# A two-helix minibinder against a phage tail assembly protein

The target is a phage tail assembly protein from Pasteurellaceae, possibly a single domain of it.

Target sequence: MANAAQQVLTNLRVQTTYKLQYPIALPDGRVIETLDVRRPKGKDFRLLDEKGFDPEKDGVKILRFYIQQLTTLVPEDIDELDAADIKGLNNLLEDMLIEGKSDK

Starting binder, 67 residues: DRERERAEEMLKEAARILRRLLKQLRELEEQGEEESEEAEEIIRQIEIVLTIILRITQFLLEQEAAQ

Here is the predicted structure of the unmutated complex.
């Protein structure tokens, strides 16, 4: 049945749309211009831990996994992200997590 | 080089903290306390530490790109 009200509430609280600076051209010719980014949950951190990444050596892998968990991108699409958009996504995630009452 | 060494030191410490926090969260889940204030605080700390790790990772990548 329609969960539109529940989805609207979810989008207002836990999901943000990010506009790519450098849209992704997929192999099939489609172009992705925006991403929906959700907030992490405890499940995401448990899955991260289960992957066995070494946070000291595997920071890039962790970043890509984090983006994969929080967006609808598949791993191949994540490889096509521009470095500026990876930085922009990380900044967006920081803003979502800290949700500033303070800008300091 | 000094900034890179400092960043690597910070990364090592942040990684240790992250592993400890993940273990604490798993323990709270096993106790059925995943909705407690303690679990919420652990989650906030995980988010902060992970953001720090990812910032340091981006810094190190930018250092390599700049040569």
């Amino acid at each position: 049945m329609a969960n539109a009200a529940q989805q609207v509430l979810t989008n207002l609280r836990v999901q943000t749309t990010y506009k790519l600076q450098y849209p992704i051209a997929l192999p099939d010719g489609r172009v992705i211009e925006t991403l929906d980014v959700r907030r992490p949950k405890g499940k995401d951190f448990r899955l991260l831990d289960e992957k066995g990444f070494d946070p000291e050596k595997d920071g890039v892998k962790i970043l890509r996994f984090y983006i994969q968990q929080l967006t609808t991108l598949v791993p191949e699409d994540i490889d096509e992200l521009d470095a500026a958009d990876i930085k922009g996504l990380n900044n967006l995630l920081e803003d979502m997590l800290i949700e500033g009452k303070s800008d300091k | 080089d000094r900034e890179r060494e400092r960043a690597e030191e910070m990364l090592k410490e942040a990684a240790r903290i992250l592993r400890r926090l993940l273990k604490q969260l798993r323990e709270l889940e096993e106790q059925g306390e995943e909705e407690s204030e303690e679990a919420e605080e652990i989650i906030r700390q995980i988010e902060i530490v992970l953001t720090i790790i990812l910032r340091i990772t981006q810094f190190l990548l930018e250092q390599e790109a700049a040569q």

The binder's first helix runs along the target's Asp54, Pro55 and Glu56 loop and continues past Asp49 and Arg46, forming salt bridges along the way. Its second helix lays mostly nonpolar side chains against the target's Phe45, Val60, Leu63 and Tyr66, with further salt bridges to Lys87 and Glu94.

Every structure and effect described here comes from computational prediction, not measurement. Each trial alters the baseline, meaning the best design so far.

## 1. p.Gln58Met

The binder's Gln58, in the second helix, rests against the target's Lys87. With p.Gln58Met in place, predicted binding is stronger than for the starting design. Methionine keeps that contact and also reaches the target's Ile86. A flexible, nonpolar side chain probably suits isoleucine and the hydrocarbon stem of lysine better than an amide does. The change enters the baseline.

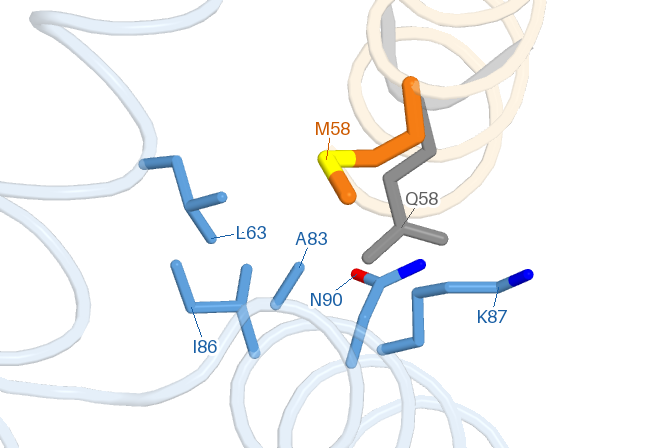
Position 58 with the old Gln in gray and the new Met in orange, and target residues including Ile86 and Lys87 in blue. Here and below, any dashes link polar atoms that lie close in one sampled model; the text follows the consensus of the predictions, so the two can differ.

## 2. p.Glu47Ile

Glu47, in the binder's second helix, lies against the target's Pro40, Phe45 and Leu97. If p.Glu47Ile is introduced, binding is expected to weaken. Isoleucine touches the same residues, while elsewhere the binder's Thr51 gains a backbone hydrogen bond with the target's Asn90 and its Ala15 loses touch with Glu56. These contacts offer no clear explanation, though a short, branched side chain may fit less well than a long, flexible one. Glu47 stays.

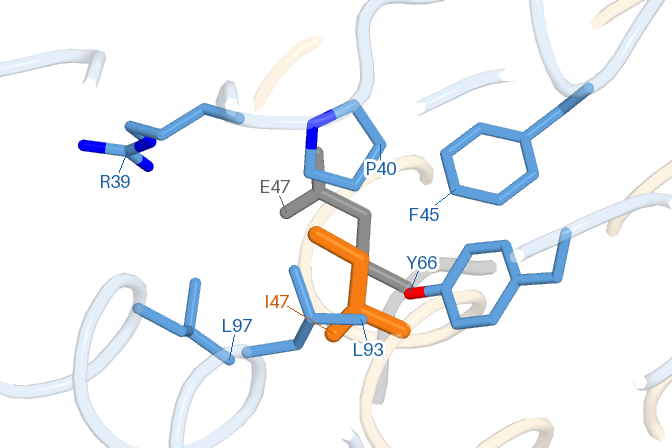
The change p.Glu47Ile beside the target's Pro40, Phe45 and Leu97.

## 3. p.Leu22Phe + p.Glu47Arg

The binder's Leu22, in the first helix, touches the target's Phe45 and Asp49, and Glu47 sits as before. The predicted result of p.Leu22Phe + p.Glu47Arg: a better binder.

Phe22 meets the target's Leu48 and Asp49. Arg47 still lies along Phe45 and Leu97 and adds a hydrogen bond to the backbone of Met96. Arginine plausibly supplies both a nonpolar stem and a tip that reaches a backbone carbonyl, but its share cannot be separated from the phenylalanine's. Both changes are carried forward.

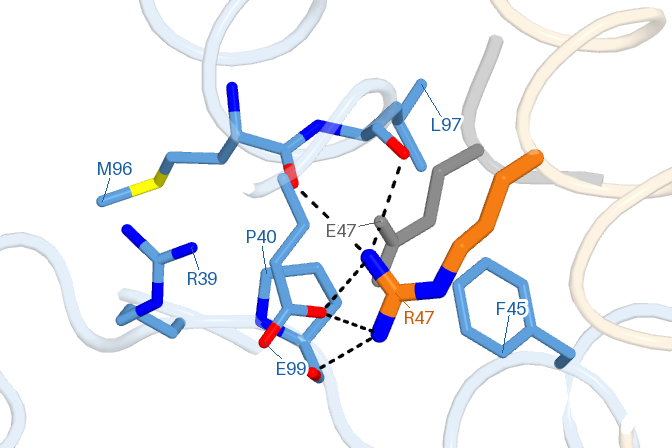
The change p.Glu47Arg among the target's Phe45, Met96 and Leu97.

## 4. p.Ala15Arg + p.Thr51Tyr + p.Met58Thr

The binder's Ala15, in the first helix, sits against the target's Pro55 and Glu56. In the second helix, Thr51 touches Glu94 and Ile98, and Met58 touches Lys87 and Asn90. What p.Ala15Arg + p.Thr51Tyr + p.Met58Thr produces is much weaker predicted binding.

No reliable placement of the binder emerges, so new contacts cannot be described. Larger side chains at 15 and 51 may crowd the interface, and threonine lacks methionine's reach, but the cause is unresolved. The baseline stands.

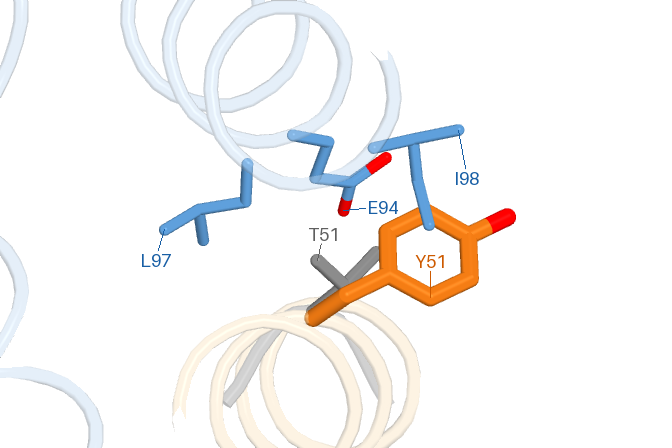
The change p.Thr51Tyr near the target's Glu94, Leu97 and Ile98.

## 5. p.Ile46Phe

Ile46, in the binder's second helix, leans on the target's Phe45. With p.Ile46Phe in place, modelled binding is weaker than for the baseline. The ring touches both Phe45 and Leu48, but the binder's Leu50 loses its own contact with Leu48. The extra bulk appears to displace a neighbor that already fits. Isoleucine is retained.

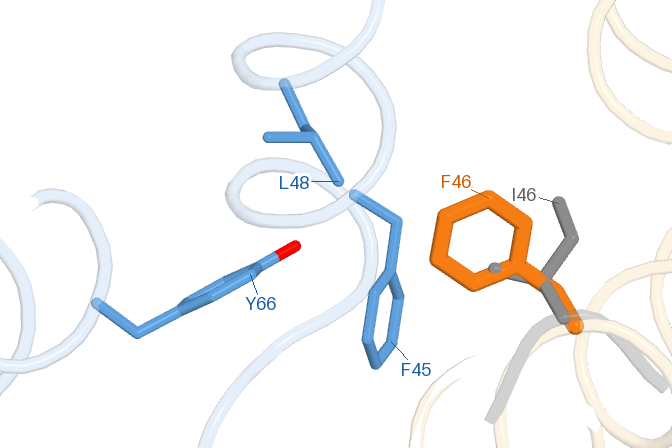
The change p.Ile46Phe with the target's Phe45, Leu48 and Tyr66.

## 6. p.Ala15Tyr + p.Arg47Phe

The binder's Ala15 adjoins the target's Pro55 and Glu56, while Arg47 covers Phe45 and Leu97 and bonds to the Met96 backbone. If p.Ala15Tyr + p.Arg47Phe is introduced, binding is predicted to weaken sharply.

The binder's position on the target is too uncertain to interpret. Phenylalanine cannot supply arginine's hydrogen bond, and this is another large loss involving a bulky residue at 15, which suggests limited room there. Neither change is tested alone, and neither is kept.

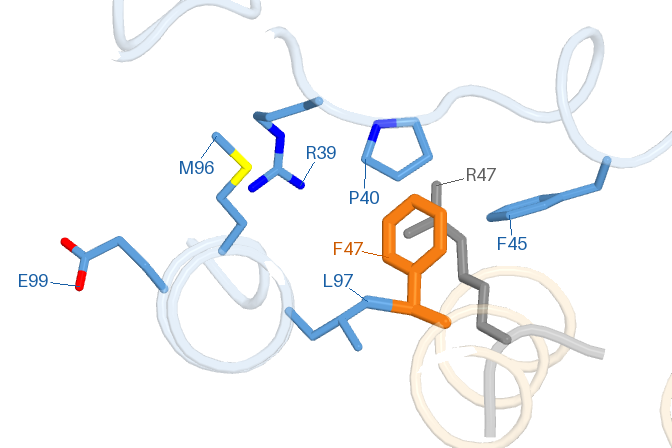
The change p.Arg47Phe near the target's Phe45, Met96 and Leu97.

## 7. p.Lys12His

Lys12, early in the binder's first helix, lies against the target's Glu56. The forecast for p.Lys12His: essentially no change in binding. Histidine stays in contact and forms a hydrogen bond to the glutamate, which may offset the loss of lysine's full positive charge. The baseline keeps lysine.

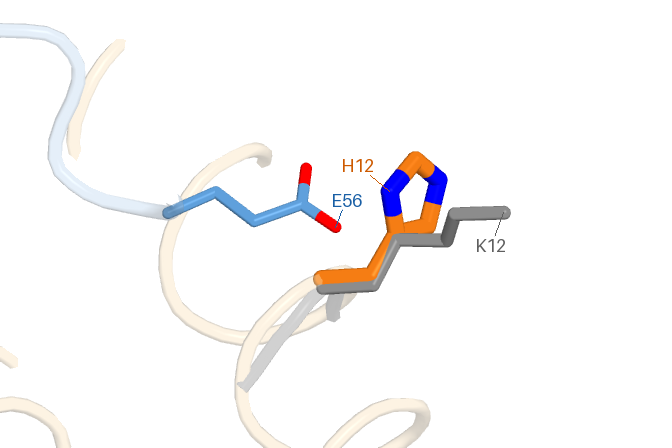
The change p.Lys12His next to the target's Glu56.

## 8. p.Lys12Asn

The binder's Lys12 is replaced again, still facing the target's Glu56. What p.Lys12Asn produces is weaker computed binding. Asparagine touches and hydrogen-bonds to Glu56 just as histidine does, so the contacts do not explain the difference. Its smaller size and inability to take a positive charge may matter. The change is dropped.

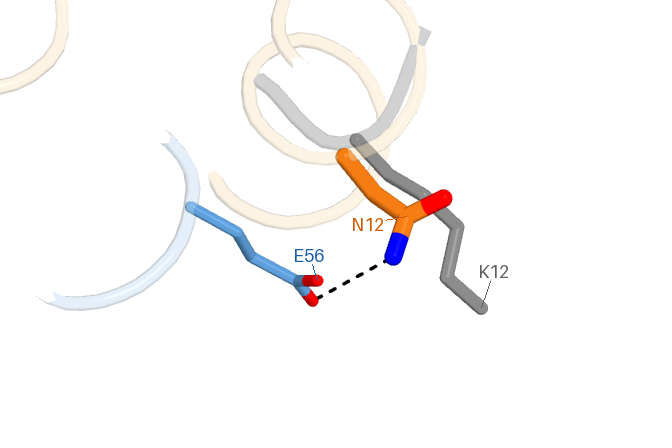
The change p.Lys12Asn next to the target's Glu56.

## 9. p.Lys12Glu + p.Arg47Lys

The binder's Lys12 touches the target's Glu56, and Arg47 spans Phe45, Leu97 and the Met96 backbone. With p.Lys12Glu + p.Arg47Lys in place, predicted binding is far weaker than for the baseline.

Glu12 brings a negative charge close to Glu56. Lys47 preserves the nonpolar contacts but not the backbone hydrogen bond. Repulsion and the missing bond are both plausible costs, in unknown proportion. Neither change is adopted.

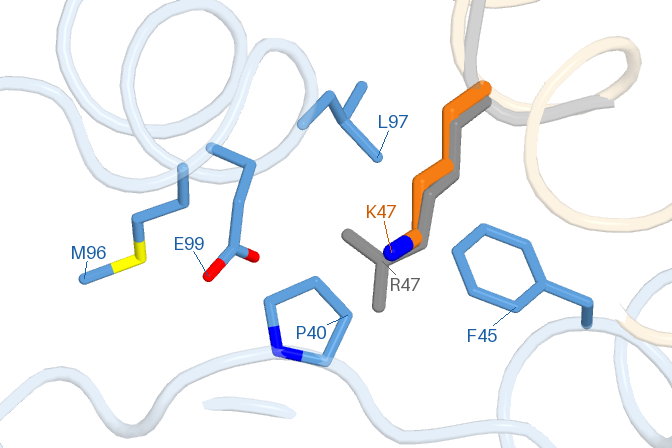
The change p.Arg47Lys among the target's Phe45, Met96 and Leu97.

## 10. p.Lys12Arg + p.Glu30Arg + p.Thr51Val

The binder's Lys12 meets the target's Glu56, and Thr51 meets Glu94 and Ile98. Glu30, late in the first helix, has no lasting contact with the target. If p.Lys12Arg + p.Glu30Arg + p.Thr51Val is introduced, binding is expected to improve.

Arg12 forms a salt bridge with Glu56. Val51, close to threonine in shape but with a methyl replacing the hydroxyl, adds the target's Leu97 to its contacts. Arg30 remains uninvolved. Charge pairing and fuller nonpolar packing are the likely contributors, although neither is isolated. All three changes join the baseline.

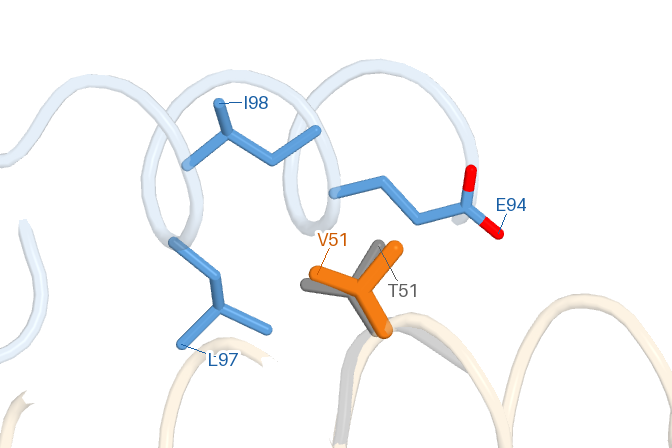
The change p.Thr51Val beside the target's Glu94, Leu97 and Ile98.

## 11. p.Leu54Ser

Leu54, in the binder's second helix, nestles against the target's Leu63, Leu93 and Glu94. The prediction for p.Leu54Ser: a worse binder. Serine hydrogen-bonds to Asn90 and Glu94 but reaches neither leucine. The new polar bonds apparently do not repay the loss of hydrophobic packing. Leu54 remains.

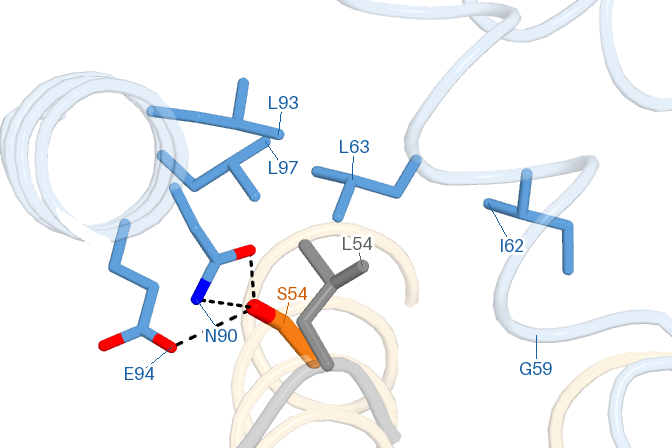
The change p.Leu54Ser with the target's Leu63, Asn90, Leu93 and Glu94.

## 12. p.Glu27Ala

Glu27, in the binder's first helix, makes no sustained contact with the target. What p.Glu27Ala produces is practically unaltered predicted binding. Alanine is equally uninvolved, as expected for a position outside the interface. The baseline is unchanged.

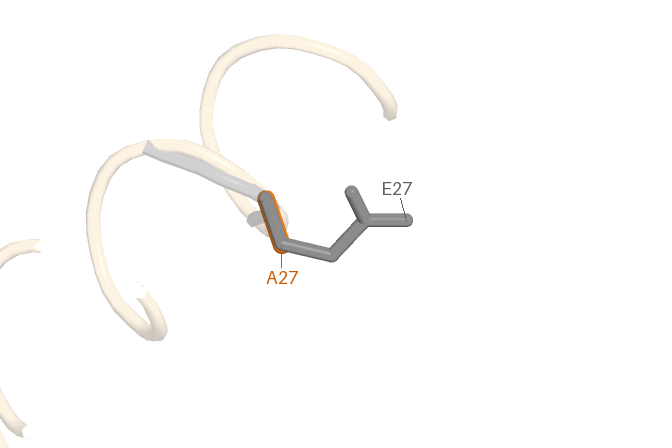
The change p.Glu27Ala, with no target residue near enough to draw.

## 13. p.Glu29Asp

The binder's Glu29, late in the first helix, starts out paired with the target's Arg46 but only grazes it in the current baseline. With p.Glu29Asp in place, modelled binding is stronger than for that baseline.

Aspartate settles against Arg46 and forms a salt bridge, and the binder's loop residue Glu34 gains a backbone hydrogen bond with the same arginine. Since the charge is unchanged, the shorter side chain probably positions the carboxylate better. This becomes the baseline.

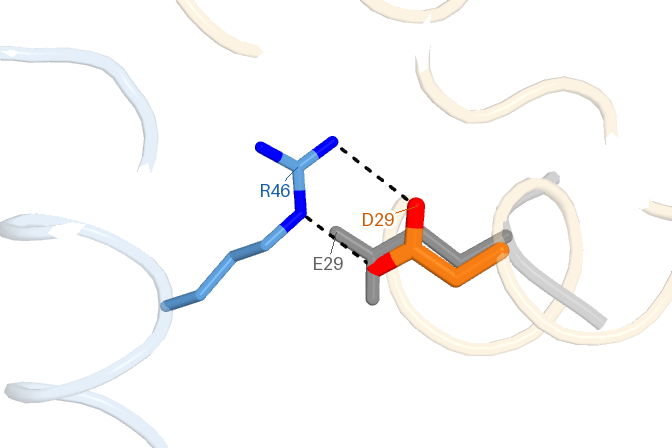
The change p.Glu29Asp beside the target's Arg46.

## 14. p.Gln63Glu

Gln63, near the end of the binder's second helix, does not consistently touch the target. If p.Gln63Glu is introduced, binding is predicted to stay about the same. Glutamate finds no partner either, so its charge probably matters little here. The change is not kept.

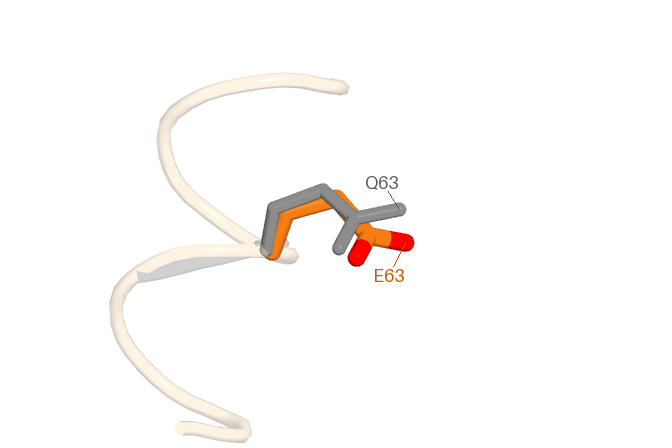
The change p.Gln63Glu, with no target residue within drawing range.

## 15. p.Arg55Ser

Arg55, in the binder's second helix, engages the target's Glu94 through packing, a salt bridge and a backbone hydrogen bond. The computed effect of p.Arg55Ser: no appreciable change in binding. Serine retains the backbone bond and offers a side-chain hydrogen bond in place of the salt bridge, suggesting that this charge pair is replaceable. The baseline keeps arginine.

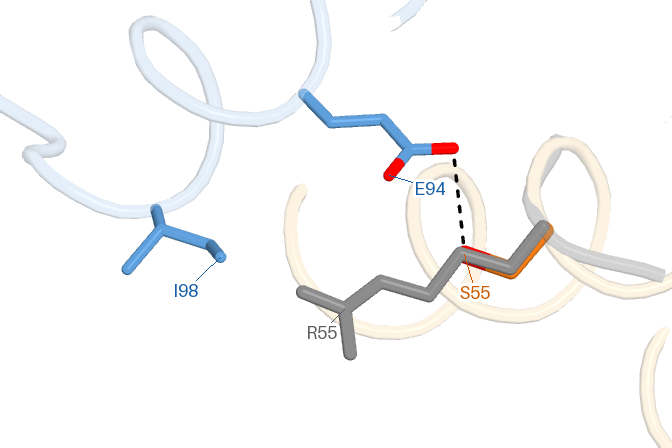
The change p.Arg55Ser near the target's Glu94 and Ile98.

## 16. p.Phe22Arg + p.Glu34Tyr

The binder's Phe22 rests on the target's Leu48 and Asp49, and Glu34, in the loop, has a backbone hydrogen bond with Arg46. What p.Phe22Arg + p.Glu34Tyr produces is much weaker predicted binding.

Both new residues keep these contacts, which leaves the loss unexplained. Arg22 may bring charge against Leu48 without the reward of a salt bridge to Asp49, and Tyr34 removes a negative charge near Arg46. Both changes are discarded.

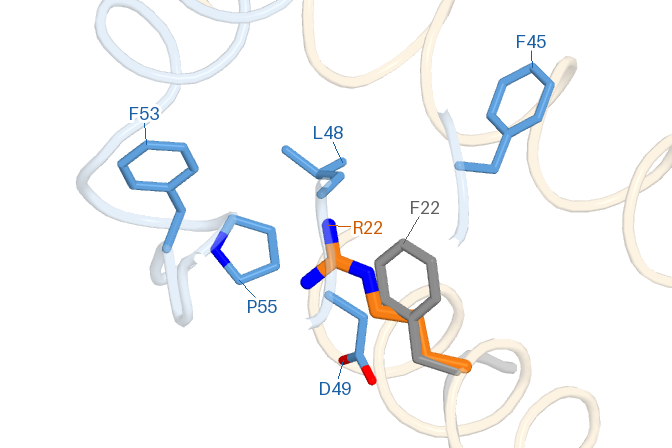
The change p.Phe22Arg with the target's Phe45, Leu48 and Asp49.

## What the target wants from a binder

The best design comes from trial 13 and is predicted to bind far better than the start, with a confidently modelled interface. It carries p.Lys12Arg + p.Leu22Phe + p.Glu29Asp + p.Glu30Arg + p.Glu47Arg + p.Thr51Val + p.Gln58Met.

Final sequence: DRERERAEEMLREAARILRRLFKQLRELDRQGEEESEEAEEIIRQIRIVLVIILRITMFLLEQEAAQ

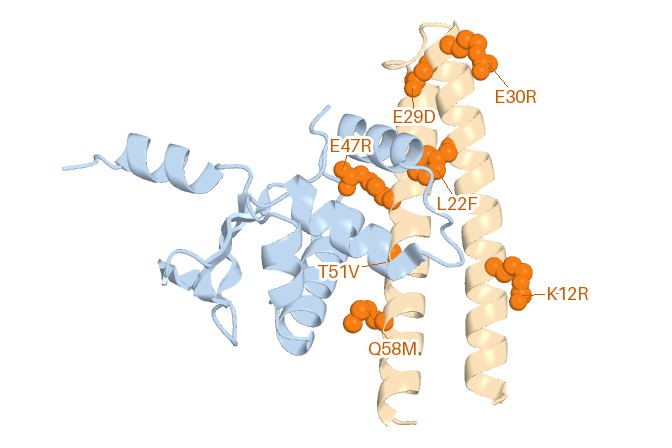
The final complex, with the target pale blue, the binder pale orange and side chains that differ from the start as orange spheres.

The predictions favor a fitted nonpolar face on the binder's second helix: Ile46 against the target's Phe45, Leu54 against Leu63 and Leu93, and Met58 along Lys87. At the charged end of the first helix, they favor a short acid, Asp29, opposite the target's Arg46.

Other preferences rest on combined changes and are less certain. These are Phe22 over the target's Leu48, Val51 beside Leu97 and Ile98, Arg47 reaching the Met96 backbone, and Arg12 paired with Glu56. The binder's Arg19, Arg26 and Glu62 form salt bridges with the target's Asp54, Asp49 and Lys87, but are never varied. Positions 27, 55 and 63 tolerate the changes tried.

The predictions disfavor asparagine at binder position 12, an aromatic ring at 46, isoleucine at 47 and a small polar residue at 54. More tentatively, they argue against an acid at 12, bulk at 15 or 51, and charge at 22.